The starting design is a 65-residue minibinder that lays two helices and its C-terminal tail against the YlqD protein.

YlqD sequence: MQIIKKVLIKQIVTEKSKEKLRNSFNDHKKRLEQECQQLRFEQRKLENKRNMSKQELSQRFQQEIKNRKEKMKLVDFKIEQLDILETGSEITEKEVEALVEVKEGSHWDKIMEESAIVIEDDVVTRIDE

Starting binder: NEEEEISEEEFIRLLKIEIEALKNSENSPAFKLSVLKMIMKLAEGNPKLMKLAHKYFSALMFLDQ

Folding the sequences together gives this model.
Amino acid sequence: MQIIKKVLIKQIVTEKSKEKLRNSFNDHKKRLEQECQQLRFEQRKLENKRNMSKQELSQRFQQEIKNRKEKMKLVDFKIEQLDILETGSEITEKEVEALVEVKEGSHWDKIMEESAIVIEDDVVTRIDE
Amino acid sequence: NEEEEISEEEFIRLLKIEIEALKNSENSPAFKLSVLKMIMKLAEGNPKLMKLAHKYFSALMFLDQ
């Protein structure tokens, strides 16, 4: 009889994986910055062509820009924590599901024990069943 | 003084609760940041709590990717 068991995907922190994550976070910030610039440009276009007041347009665009700036601050915090994270640490990325065989004679404690797949620089280096 | 010092046990309980709030997509980025800053402030100056916080921040590193 097979049952579903949750398995943790753990990443080993290396200088290479830190750099990959840092680049991903910086790219995200860059996209958010570009979105803010686009919003400001679109605001100016509408102010020149619409009956809507400048105050109404400013409020709408300022809220959208504020949302992006708040996201950028969250990304900055992630970068700050990433920079102080110790190499060699295991961090849990996500959970996946696996099928586990249960039969007469199975050790229940081992079946219920948390399983993990440990990845280092895209290589599975350990499996804790 | 409970308000100034938090035990490891209480801190772990707080982390487990707040991690669920961080995973909730309905919570704003500003709220998530305020939660994270609160956690770091509580752990400030305590190496054991800082290590615990960083162990649980793994969910943060992969959120909203």

The binder's second helix runs along a target helix, with Pro29 and Ala30 at the target's Glu70, and Leu33, Leu36 and Met40 gathered around the target's Phe77. From the third helix, His54 hydrogen-bonds to target Gln81, and Ser58 to the backbone of target Thr92. In the tail, Met61 and Phe62 cover a largely hydrophobic patch where the target's helices meet its strands, including Leu21, Phe25, Leu82 and Ile91.

All structures and outcomes here come from comparing computed models, not from measurements.

Step 1, L36F+H54K+L60A, scores far below the starting design. The binder can no longer be placed reliably, so only the old contacts offer clues. Leu36 touched target Phe77, His54 bonded to target Gln81, and Leu60 leaned on target Lys78. Disturbing the hydrogen bond or trimming the leucine could be costly, but the three changes cannot be separated here.

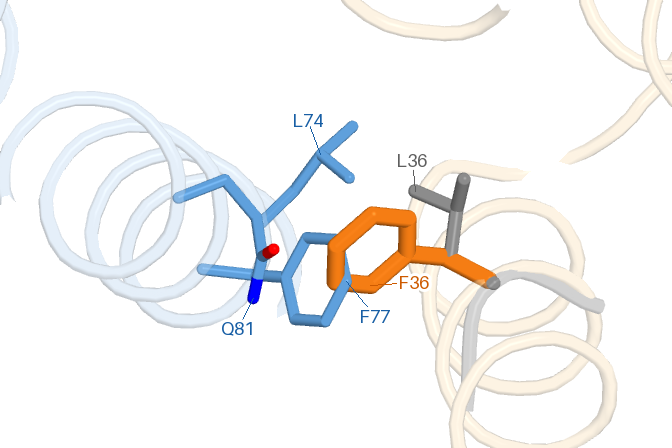
L36F, laid onto the earlier design's pose, with the old side chain gray, the new one orange, and target Leu74, Phe77 and Gln81 blue. Throughout, dashed lines are the polar contacts of just the one model drawn; a bond that most other predictions lack is treated as absent in the text.

Step 2, L33Y+S58N+Q65N, brings a large predicted loss and leaves the binding arrangement uncertain. Leu33 sat among target Lys73, Leu74 and Phe77, where tyrosine may be too bulky. Asparagine may also fail to reproduce the short serine's bond to the target backbone. The binder's Gln65 had only grazed the surface.

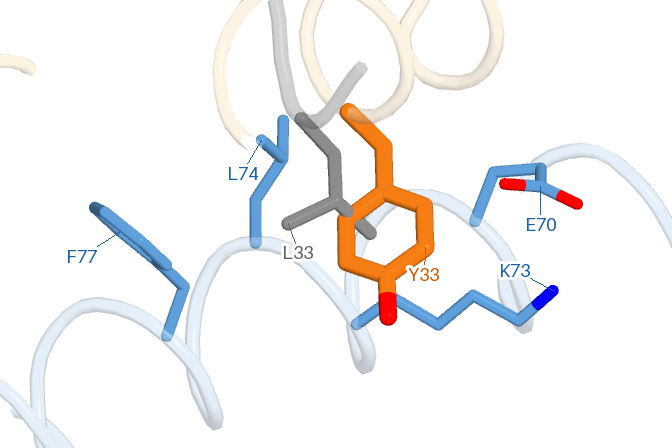
L33Y beside target Glu70, Lys73, Leu74 and Phe77.

With K55E+L63W+D64E in step 3, the modelled interface improves, and this becomes the best design so far. Leu63 offered a backbone hydrogen bond to target Lys78, whereas Trp63 spreads over target Gln11, Leu21, Ile91 and Glu93. Binder positions 55 and 64 make little contact before or after, so the broad indole ring is the likeliest contributor, though it is not tested alone.

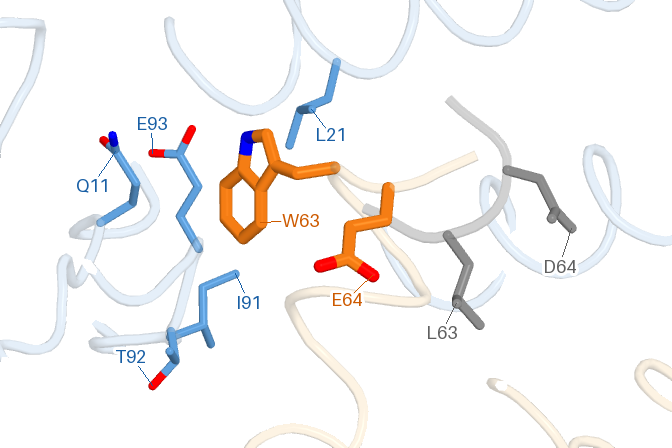
L63W+D64E, with the old binder laid onto the new pose, near target Gln11, Leu21, Ile91 and Glu93.

Step 4 adds K37L+H54L+W63Y, and predicted affinity is lower. Leu37 still meets target Phe77, and Tyr63 keeps the tryptophan's partners with a smaller ring. Leu54, however, has no polar side chain and gives up the hydrogen bond to target Gln81, along with the contact to target Ile84. The missing bond and the reduced ring area are both plausible costs.

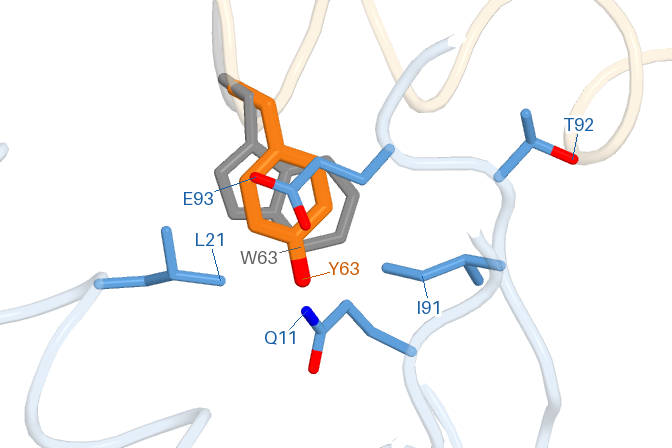
W63Y against target Gln11, Leu21, Ile91 and Glu93.

Step 5, E2P+L36F, scores above the step 3 design, and both changes are carried forward. The binder's residue 2 has no lasting contact either way. Leu36 reached only target Phe77, while Phe36 also reaches target Leu74, probably filling the space between the helices more fully. L36F was part of step 1 too, which suggests that the loss there came from its companions or its different background.

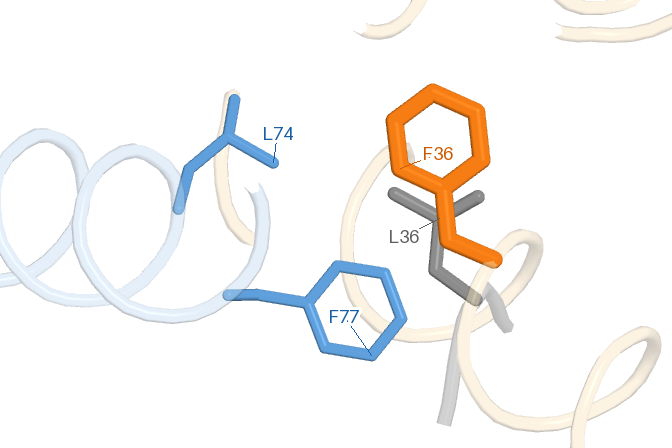
L36F next to target Leu74 and Phe77.

In step 6, F36M+F62Y, the modelled interface deteriorates sharply. Met36 lets go of target Leu74. Phe62 had by now settled into a pocket of target Leu21, Phe25, Gln81, Leu82, Leu85 and Ile91, but Tyr62 lies toward the more polar Gln11 and Glu93, perhaps because its hydroxyl is hard to bury. The hydrogen bonds from binder Ser58 and Ala59 to the backbone of target Thr92 also disappear.

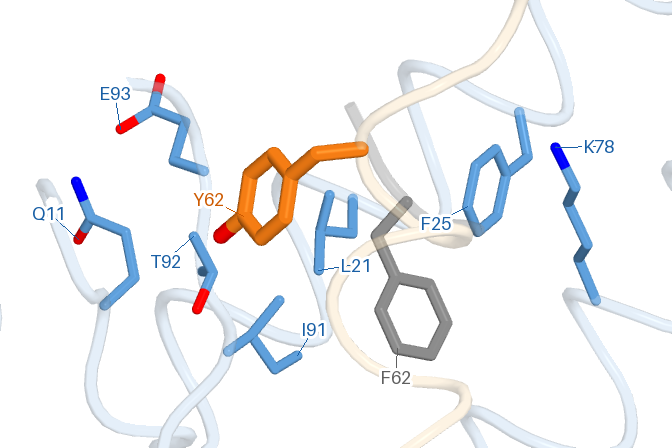
F62Y among target Gln11, Leu21, Phe25, Ile91 and Glu93.

Step 7 tries E55F+F62T+W63Y, for a large predicted loss. Little Thr62 retains only Leu21 of the target pocket, and Tyr63 slides out to target Glu93 and Lys94. Phe55 finds new partners in target Lys10, Glu90 and Thr92, but these apparently cannot make up for the hydrophobic surface left uncovered.

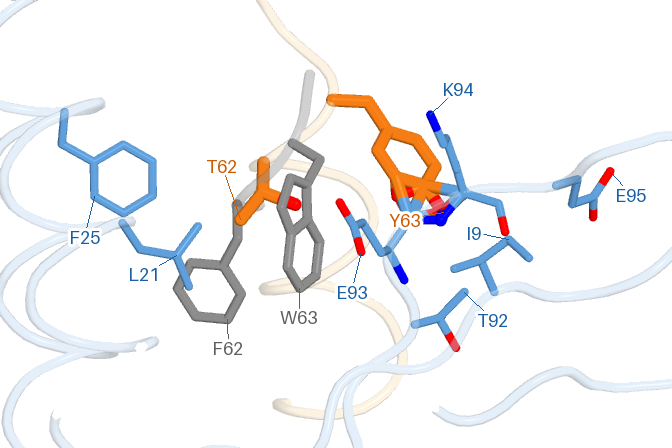
F62T+W63Y with target Leu21, Phe25, Glu93 and Lys94.

A30Y+E55N+A59P, in step 8, scores below the best design so far. Tyr30 gains a hydrogen bond to target His28 and touches target Lys71 and Leu74, yet its neighbour Pro29 loses its hold on the target helix. Proline has no backbone NH to donate, and Pro59 lacks the alanine's bond to target Thr92. These losses seem to outweigh the new contacts.

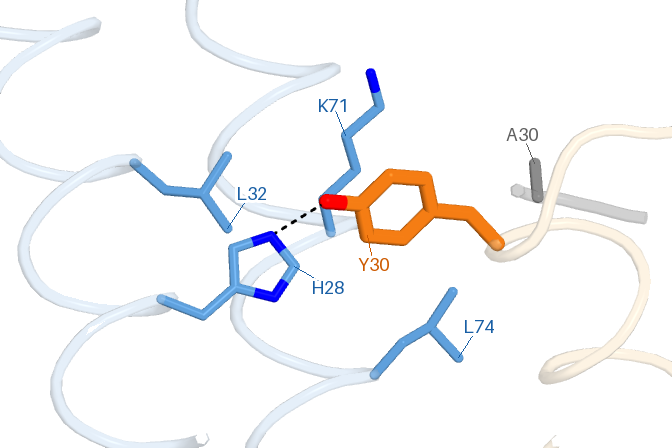
A30Y, with the old binder laid onto the new pose, near target His28, Lys71 and Leu74.

Step 9 is E55R+M61F, and predicted affinity is much lower. No dependable pose emerges. Glu55 had only skimmed the target's strand, while Met61 rested on target Gln81. A rigid ring might not fit where flexible methionine did, but the charge reversal at 55 could matter too.

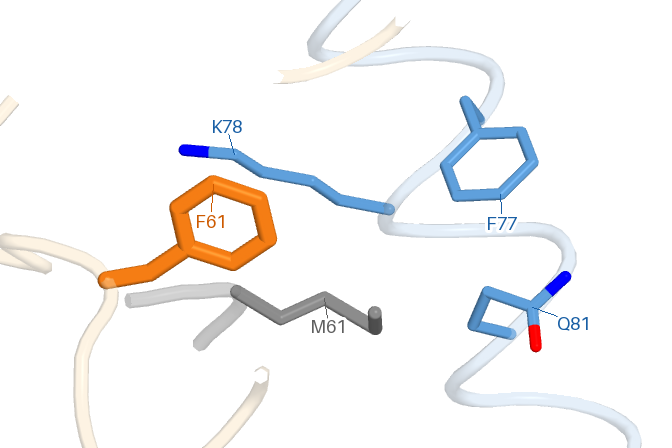
M61F, laid onto the earlier design's pose, beside target Phe77, Lys78 and Gln81.

Step 10, L33K+F62Y, scores far below the best design so far, with no clear placement on the target. Lysine brings a positive charge to a spot beside target Lys73 and the hydrophobic Leu74 and Phe77, while tyrosine again adds a hydroxyl to the pocket-filling ring. Either could undermine a mostly nonpolar contact.

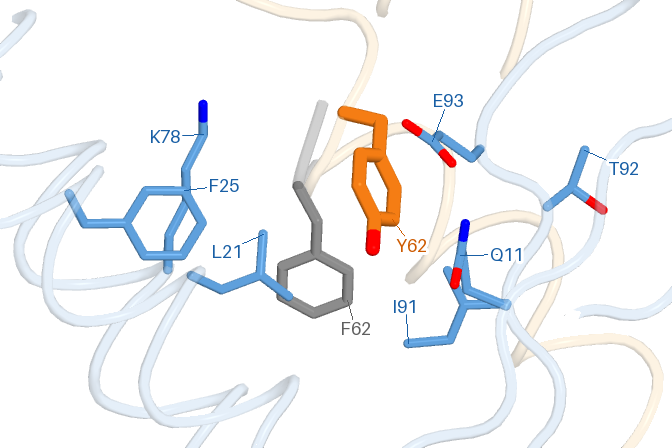
F62Y with target Leu21, Phe25, Lys78 and Ile91.

Step 11 combines K32R+S58A+F62M and gives a predicted loss. Arg32 touches target Leu74 just as lysine did. Ala58 trades the hydrogen bond to target Thr92 for contact with target Leu85. Met62 leaves most of the pocket, keeping target Ile91 and moving toward Gln11 and Glu93, which hints that the site favors phenylalanine's shape as well as its greasiness.

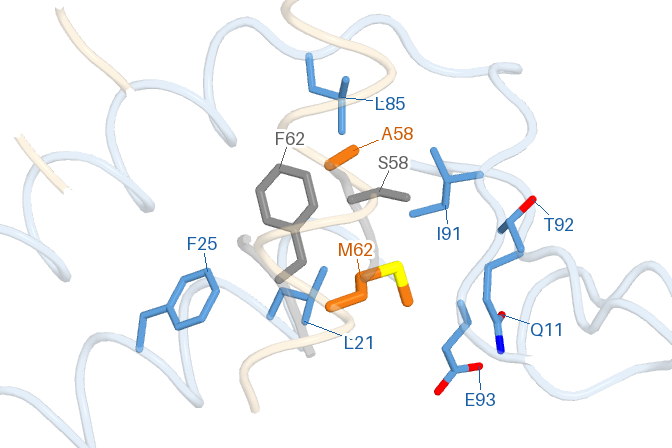
F62M+S58A near target Gln11, Leu85, Ile91, Thr92 and Glu93.

With A30V+F62L in step 12, the modelled interface deteriorates badly, and the pose is too uncertain to read. Leucine is hydrophobic but lacks the flat face that Phe62 presented to the pocket. Valine, branched close to the backbone, may also suit the binder's helix less well than alanine beside target Glu70.

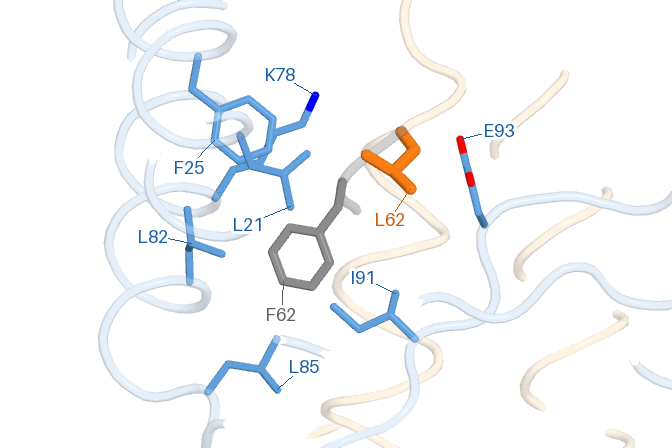
F62L among target Leu21, Phe25, Leu82, Leu85 and Ile91.

Step 13, M50D+F62Y, produces another large predicted loss and no trustworthy complex. Met50 only brushed target Ile84, though aspartate would put a charge near that nonpolar side chain. Every variant carrying Tyr62 has fared poorly, which casts suspicion on the hydroxyl even though it always arrives with another change.

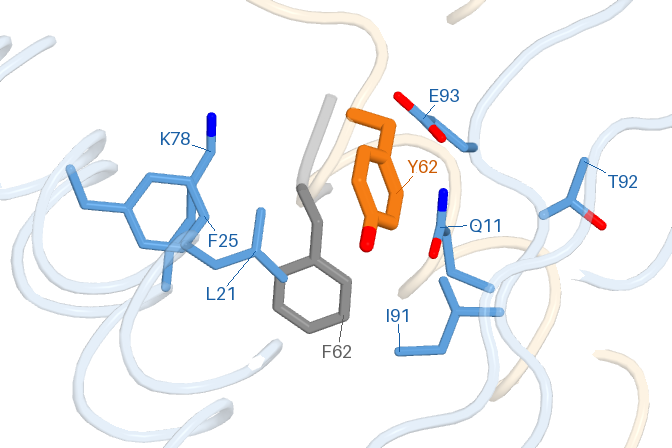
F62Y beside target Gln11, Leu21, Phe25 and Ile91.

Step 14, P29S+S58A, scores about level with the best design so far and is not kept. Ser29 preserves the proline's contacts with target Glu70 and Lys71 and adds Leu74. Ala58 rests against target Leu85 and Ile91, while the bonds from binder positions 58 and 59 to target Thr92 vanish. Those bonds appear dispensable or replaceable, making F62M the stronger suspect in step 11.

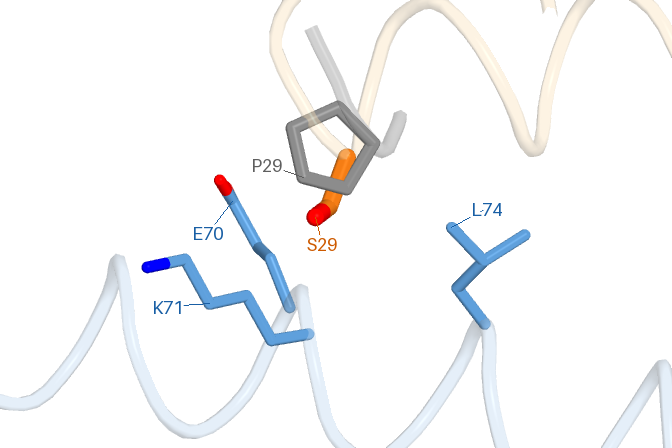
P29S next to target Glu70, Lys71 and Leu74.

In step 15, A30I+F62W, predicted affinity is far lower, and the binder's position is unresolved. Tryptophan keeps position 62 aromatic, but may be too large to enter the pocket from that point on the backbone. Isoleucine at binder position 30 raises the same branching concern as valine, so the ring cannot take all the blame.

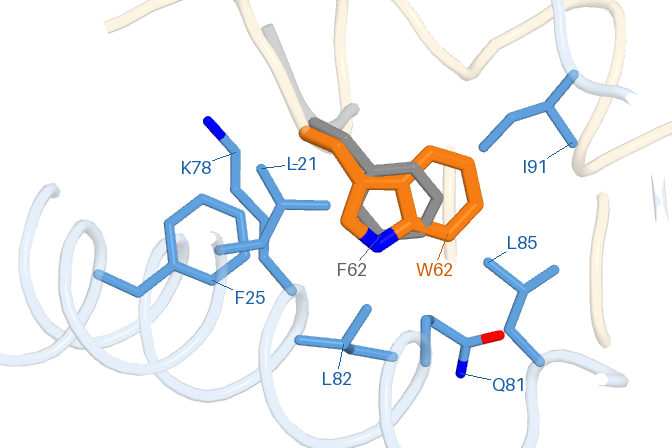
F62W among target Leu21, Phe25, Gln81, Leu82, Leu85 and Ile91.

Step 16, F36M+M61Q+F62I, scores far below the best design so far. The pose shifts, sending Gln61 to hydrogen-bond with target Glu95 and Ile62 out of the pocket to target Lys78. Trp63 moves in against target Phe25, Gln81 and Leu82, but abandons Gln11 and Leu21, and Met36 again loses target Leu74. The tail seems to cover one site at the expense of another.

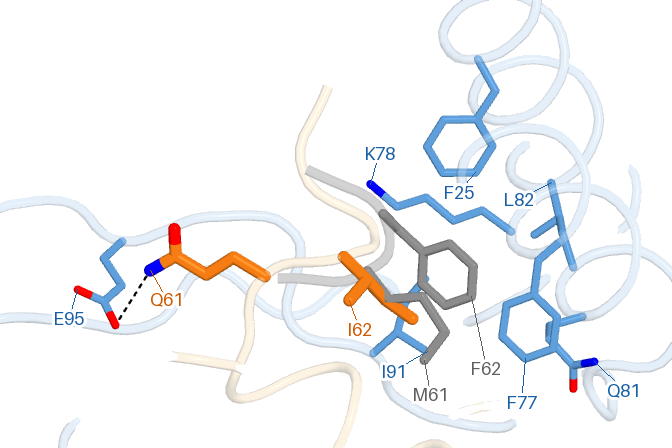
F62I+M61Q with target Phe25, Lys78, Gln81, Leu82 and Glu95.

Step 17, M61G+E64Y, yields a predicted gain and is kept. Here too the pose shifts. Glu64 had made a backbone hydrogen bond to target Lys78, whereas Tyr64 takes the tryptophan's former place on target Gln11, Leu21, Ile91 and Glu93. Trp63 occupies the pocket, and Phe62 moves to target Phe77, Lys78 and Gln81, supplying the backbone bond to Lys78 itself. Gly61 gives up methionine's contact with target Gln81, but its flexibility may let three consecutive rings engage at once. Neither change is tested alone.

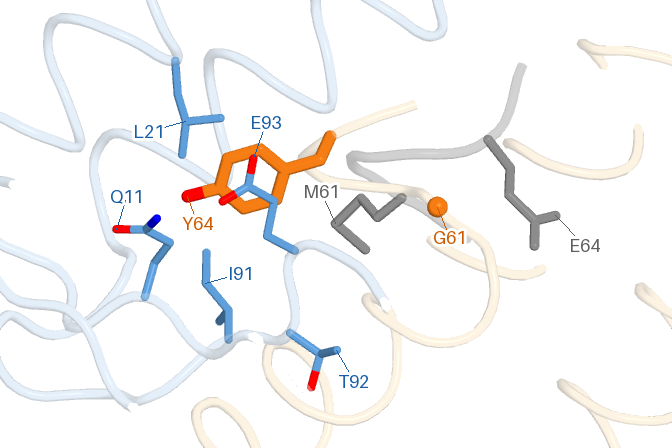
E64Y+M61G, with the old binder laid onto the new pose, near target Gln11, Leu21, Ile91 and Glu93.

That design is the best overall. It carries E2P+L36F+K55E+M61G+L63W+D64Y, scores far above the start, and has a confidently predicted interface.

Final binder: NPEEEISEEEFIRLLKIEIEALKNSENSPAFKLSVFKMIMKLAEGNPKLMKLAHEYFSALGFWYQ

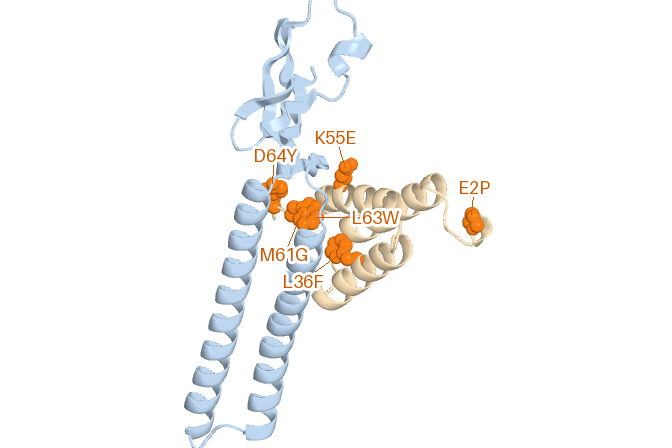
The whole final complex, with the target pale blue, the binder pale orange, and side chains that differ from the start as orange spheres.

Against YlqD, the predictions favor an aromatic tail that covers neighbouring sites together. Binder Phe62 lies on the target helix, Trp63 fills the pocket lined by target Leu21, Phe25, Leu82, Leu85 and Ile91, and Tyr64 takes the more polar rim by target Gln11 and Glu93, with a flexible glycine leading into all three. They also favor hydrophobic side chains at binder positions 33, 36 and 40 around target Phe77, with phenylalanine at 36, and a histidine at 54 that can hydrogen-bond to target Gln81. Binder positions 29 and 58 appear to tolerate other small residues.

The clearest thing to avoid is replacing the binder's Phe62, since every variant that does so scores lower, whether the substitute is smaller, larger or more polar. Bulk at binder position 30, a charge or large ring at 33, and removal of His54 also accompany predicted losses, although always alongside other changes.